The binder covers a run of strands and loops, together with parts of the neighboring helices, on an HPr-rel-A system PqqD family protein from Ornithinimicrobium. It is a minibinder of 74 residues. Every structure and every verdict on binding here comes from computation, and none from experiment.

Target sequence: MSGAGDAKEQTSTWQRDPAWGVADRPEEGDHGGRVYVAPLDTGIIHVLAGPAAVVCRGALAGHDVDAIREVAARELDVERDDVDPAAVRELLDELVSMGLLRRG

Starting binder: VSPARLAELFSDGSAIRRIAGASPEELRRQIESLDEDELEGIVELLDLIIASAGDSPVLIERREQFARALERAR

A model of the two together, with the target as the first chain:
Amino acid sequence: MSGAGDAKEQTSTWQRDPAWGVADRPEEGDHGGRVYVAPLDTGIIHVLAGPAAVVCRGALAGHDVDAIREVAARELDVERDDVDPAAVRELLDELVSMGLLRRG
Amino acid sequence: VSPARLAELFSDGSAIRRIAGASPEELRRQIESLDEDELEGIVELLDLIIASAGDSPVLIERREQFARALERAR
Repeated sequence: MSGAGDAKEQTSTWQRDPAWGVADRPEEGDHGGRVYVAPLDTGIIHVLAGPAAVVCRGALAGHDVDAIREVAARELDVERDDVDPAAVRELLDELVSMGLLRRG
Repeated sequence: VSPARLAELFSDGSAIRRIAGASPEELRRQIESLDEDELEGIVELLDLIIASAGDSPVLIERREQFARALERAR
């Protein structure tokens, strides 16, 4: 799965920015677990839970939006069709805006 | 293990900042407000974060600050 070629394909996957560290705790909390992230330069820890944790985990695994929706459906115990791809993309854009993710 | 106090979050399904504003005074107040279990949990999280990202003097110093506080609490 490679998105090379145009802008839409270039933003179909994401990677962790190397200036951030990640601790994944999938067993914490209810559905989706928790993901803890911190930028190396400030050390401020952010906590992601629920849909944000699942979307972040999938992005770090190299999944595109459709693959993230499938994982989220399983981890959140909902149907894949109920996982809005626009909502997934909005969360991913927020994680990019934070600096945690790079477009891929 | 999931100390809920370590990871209180929600609203908009987004991240919660635990140690905001990394000024030395804000960090000291936050550390002073934590009990032994909370301090231990944060040290464990920092160890995992450091392992994922490699060496970071900021993260290592922060981990040591919490670890010293943990030793004082024990």

In the starting model, helix 3 of the binder lays L45, L46, L48 and I49 across the target's G21, A23, R25, Y36, A38 and I45. Binder residues A53, S56, V58, L59 and R62 gather around the target loop from L40 to G43. Each mutant is built from, and compared with, the best design so far, called the incumbent.

The first mutant pairs S14P with L45I and comes out ahead in the prediction. Loop position 14 makes no lasting contact as serine or proline. In helix 3, L45 rests against target R25 and Y36, whereas isoleucine keeps only Y36. Proline may stiffen the loop, or the branched side chain may fit better, but the contacts do not explain the gain. Both edits are carried forward.

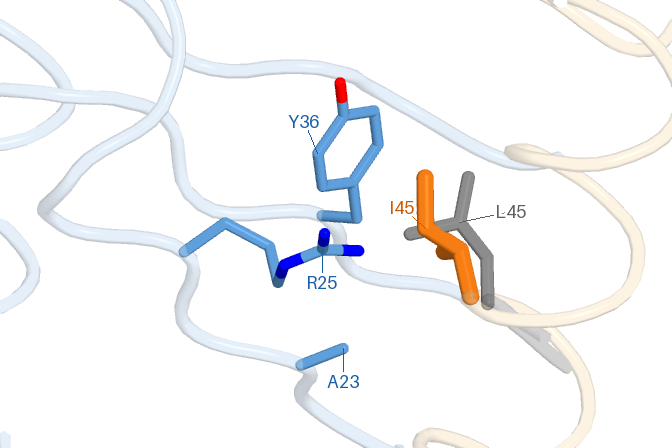
L45I beside target A23, R25 and Y36, with the old side chain in gray, the new one in orange and target residues in blue. Only one of the repeated predictions is pictured each time, with dashes for its possible hydrogen bonds; the discussion ignores those that don't recur across predictions.

E44Q with I49F, both in helix 3, is predicted to weaken binding. Glutamine hydrogen-bonds to target R25, which glutamate only grazes. Phenylalanine keeps target G21 and A38 but trades Y36 for L40. The binder shifts: its I19 leaves target Y36 and I45, its A20 moves from target I45 to I44, and its E38 forms a salt bridge with target R34. The ring may be too bulky here, though neither edit is tested alone. The incumbent stays.

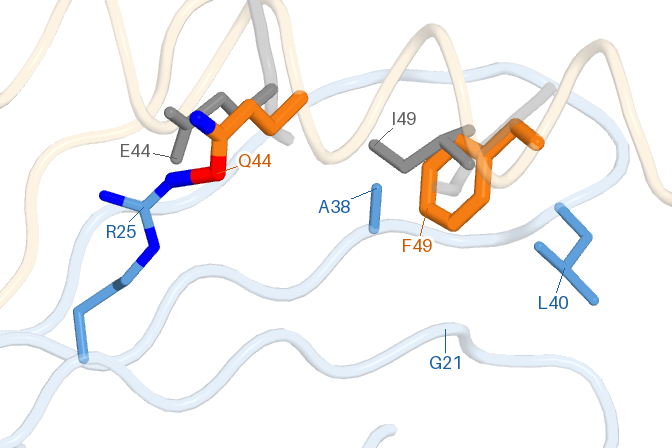
I49F and E44Q with target G21, R25, A38 and L40, the old binder overlaid on the new pose.

With F10P, in helix 1, predicted binding is unchanged. Phenylalanine lies against target P51, L76, V83 and A87, while proline merely brushes L91 and E94. Losing the ring at no evident cost suggests that this patch contributes little. The edit is not kept.

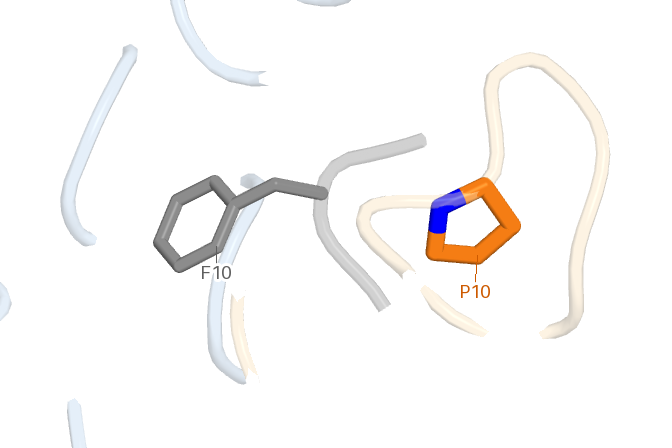
F10P, with the old binder overlaid on the new pose and no target residue near enough to draw.

Combining S52D in helix 3 with R62Q in helix 4 is computed to be neutral. Aspartate retains serine's hydrogen bond to the backbone of target V22 and adds a salt bridge to target R16. Arginine bonds to the backbone of target T42 and G43, but the shorter glutamine reaches only G43. Gain and loss may cancel, or both may be small, and neither edit is adopted.

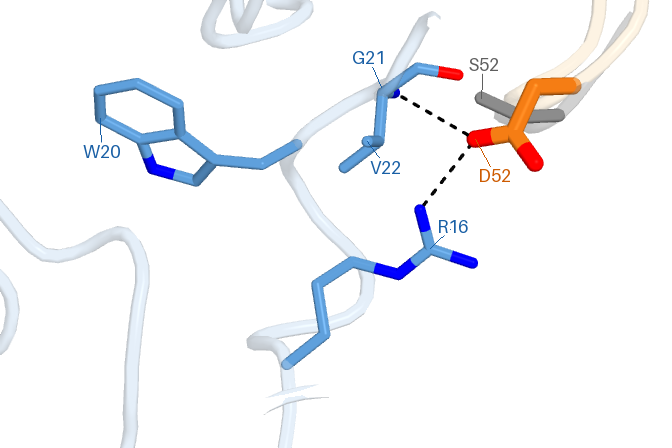
S52D near target R16, W20, G21 and V22.

L46A, in helix 3, comes out behind in the prediction. Leucine presses on target I45, which alanine scarcely reaches. Farther off, binder R18 loses target H46, binder L59 loses target L40, and binder R62 touches target G43 without its former hydrogen bond there. Trimming the side chain to a methyl group seems to loosen the surrounding interface, so leucine stays.

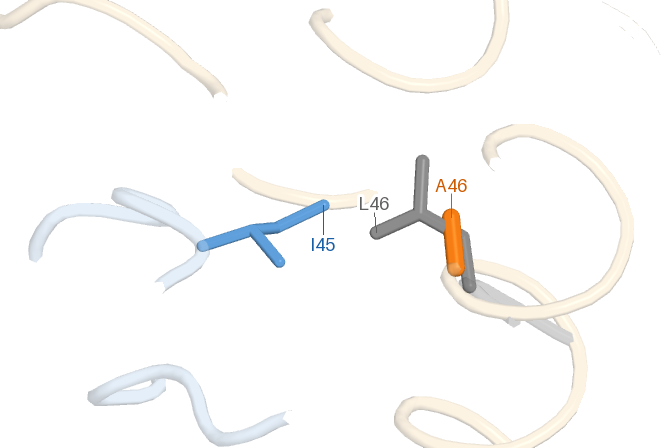
L46A opposite target I45.

A15Y together with L48M is predicted to improve binding. Loop residue 15 keeps its backbone hydrogen bond with target A49, and the new ring settles against target P51, a common pairing of aromatic and proline rings. In helix 3, the longer methionine preserves leucine's contact with target A23 and extends to R25. Either addition could account for the gain, and both edits enter the incumbent.

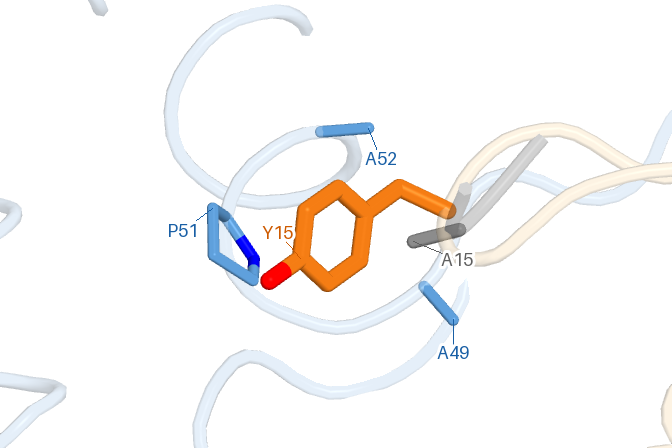
A15Y alongside target A49, P51 and A52.

The mutant carrying A4Y and R18W draws level in the prediction and is set aside. Position 4, in helix 1, has no stable contact with either side chain. In the binder's strand, R18 leans on target I44 and H46, while tryptophan only skims I44, I45 and V47. Its larger surface apparently finds no snug place to sit.

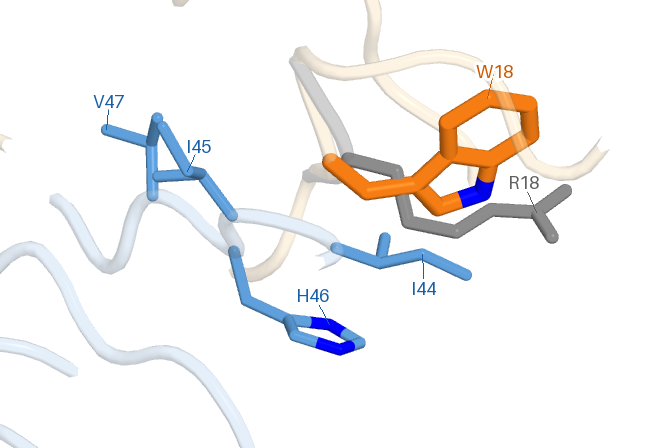
R18W with target I44, I45, H46 and V47.

R18A also leaves predicted binding unchanged. Alanine replaces arginine's packing with glancing contact along target I44, I45 and H46. Since both a very large and a very small replacement are tolerated, this side chain probably matters little. The incumbent keeps arginine.

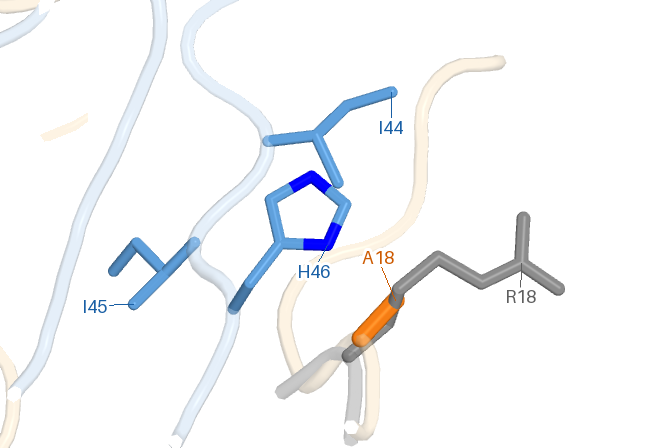
R18A next to target I44, I45 and H46.

P3E, in helix 1, makes no appreciable difference to predicted binding. Neither proline nor glutamate holds a contact with the target, so the added charge has no evident partner. The edit is dropped.

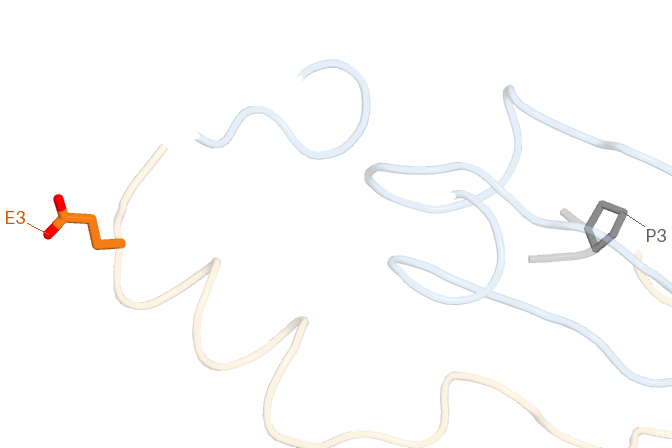
P3E, with the old binder superposed on the new pose and no target residue within drawing range.

Y15L with R17D is computed to be neutral. Leucine gives up the ring's contact with target P51, yet the backbone hydrogen bonds from binder 15 to target A49 and from binder strand residue 17 to target V47 both survive. This stretch appears to rely on main-chain pairing, which can tolerate even a charge reversal. The result also cautions against crediting tyrosine alone for the earlier gain. Neither edit is retained.

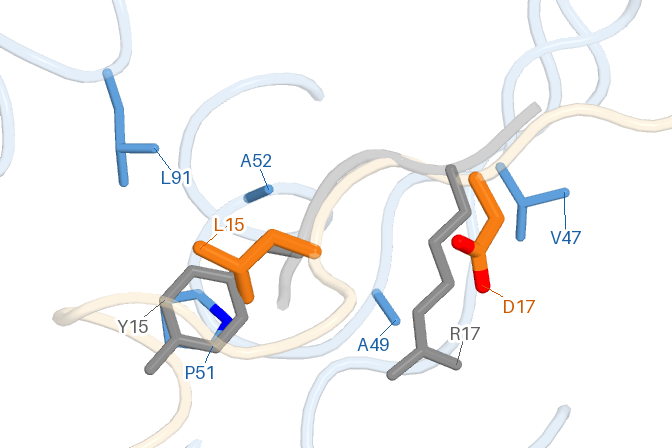
Y15L and R17D with target V47, A49, P51, A52 and L91.

L46F plus A53L, both in helix 3, is predicted to impair binding severely. Phenylalanine still meets target I45, and leucine extends alanine's contact with target L40 to W20 and G21. Meanwhile, binder I49 exchanges target V22 for I45, and binder R62 loses its hydrogen bond to the backbone of target G43. The extra bulk may keep the helix from seating properly, although the blame cannot be assigned to either edit. Both are rejected.

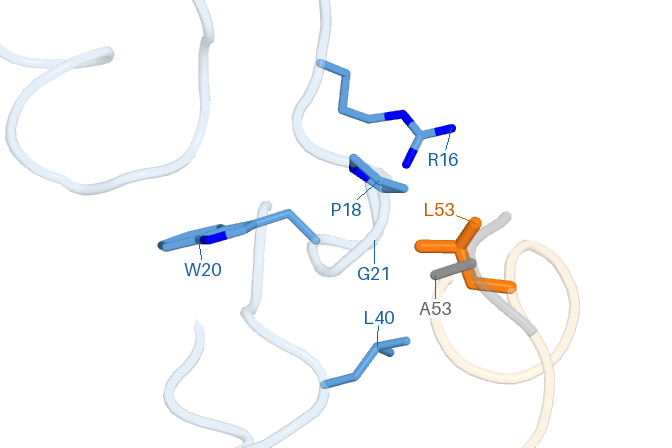
A53L among target R16, P18, W20, G21 and L40.

After V58T, in helix 4, predicted binding is about the same. Threonine is close to valine in shape and still sits against target D41 and T42, adding a hydrogen bond to the D41 backbone. That bond may only repay the cost of taking water away from the hydroxyl. Valine remains.

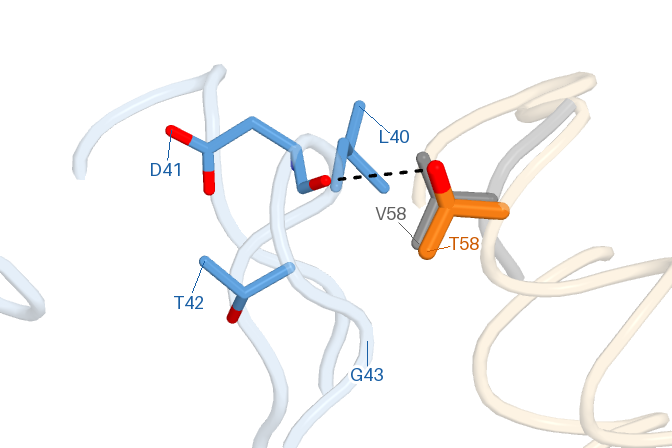
V58T beside target L40, D41, T42 and G43.

E44R, in helix 3, ties with the incumbent in the prediction. Glutamate forms a salt bridge with target R25 in the incumbent's model, and arginine puts a like charge there instead. The lack of a penalty suggests that the pairing is worth little, perhaps because water screens these flexible side chains. The edit is not taken up.

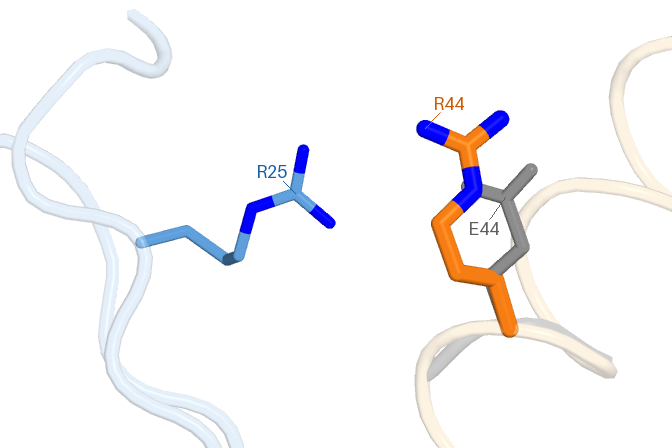
E44R facing target R25.

P3V with L46N leaves predicted binding where it was. Valine in helix 1 grazes target D82, where proline has no steady partner, and asparagine in helix 3 gives up most of leucine's contact with target I45. Binder I42 and I49 now close on that isoleucine, with I49 leaving target Y36, while binder I16 gains target A52. This repacking, not seen with L46A, may explain why leucine can be spared here, though P3V could also contribute. The incumbent stands.

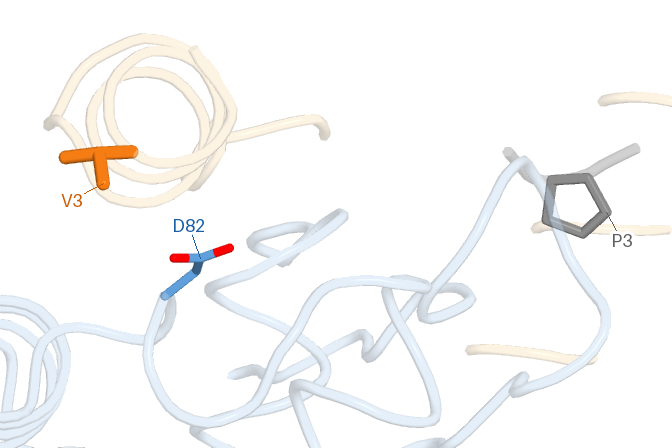
P3V near target D82, with the old binder overlaid on the new pose.

A20T, in the loop after the binder's strand, is predicted to strengthen binding greatly. Alanine simply rests on target I45, whereas threonine keeps that contact and hydrogen-bonds to the same residue's backbone. The binder's own I45 and I49 also come to bear on target I45, while binder R18 lets go of target H46. Threonine plausibly anchors the loop and tightens the hydrophobic cluster beside it. The edit joins the incumbent.

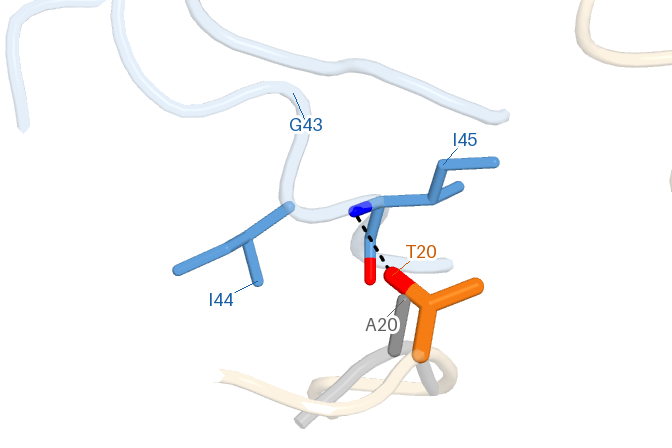
A20T with target G43, I44 and I45.

F10L, in helix 1, is computed to be neither favorable nor unfavorable. Phenylalanine touches target P51 and L76, and leucine holds no lasting contact. As with proline at this position, the ring looks dispensable, but the edit offers no gain and is left out.

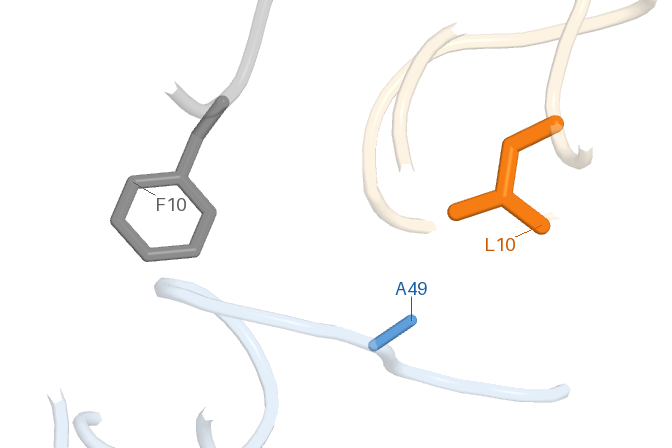
F10L and target A49, with the old binder superposed on the new pose.

The best design overall is the A20T mutant, which also carries S14P, A15Y, L45I and L48M. It comes out far ahead of the start in the prediction, and its interface is modelled with confidence.

Final binder: VSPARLAELFSDGPYIRRITGASPEELRRQIESLDEDELEGIVEILDMIIASAGDSPVLIERREQFARALERAR

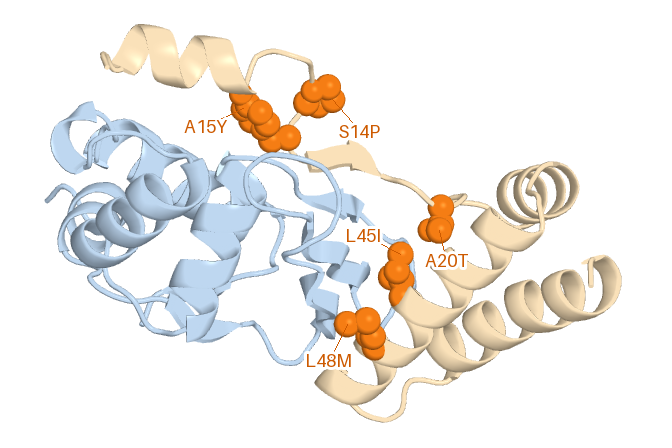
The whole final complex, with the target in pale blue, the binder in pale orange and side chains that differ from the start as orange spheres.

The predictions favor a binder that pairs its backbone with the target's I45, V47 and A49, here through binder residues 19, 17 and 15, and surrounds the side chain of target I45. The clearest preference is for threonine over alanine at binder position 20, where a small side chain can both pack and hydrogen-bond to the target backbone. Aliphatic residues at binder positions 19, 45, 46 and 49 complete the cluster over target I45 and nearby Y36. Binder P14 with I45, and Y15 with M48, are supported only as pairs. Farther along, the favored design keeps a small A53 against target L40, with binder S52, S56 and R62 supplying polar groups to the backbone of target V22, L40, T42 and G43.

The predictions argue against alanine at binder position 46 and against added bulk at 46, 49 and 53, although each of those enlargements is seen only alongside another edit. They are largely indifferent to the replacements tried at binder positions 3, 4, 10, 17, 18 and 58, and show no clear reward for salt bridges to target R16 or R25. What they favor is a close fit of medium-sized hydrophobic side chains, bordered by hydrogen bonds to the target's backbone.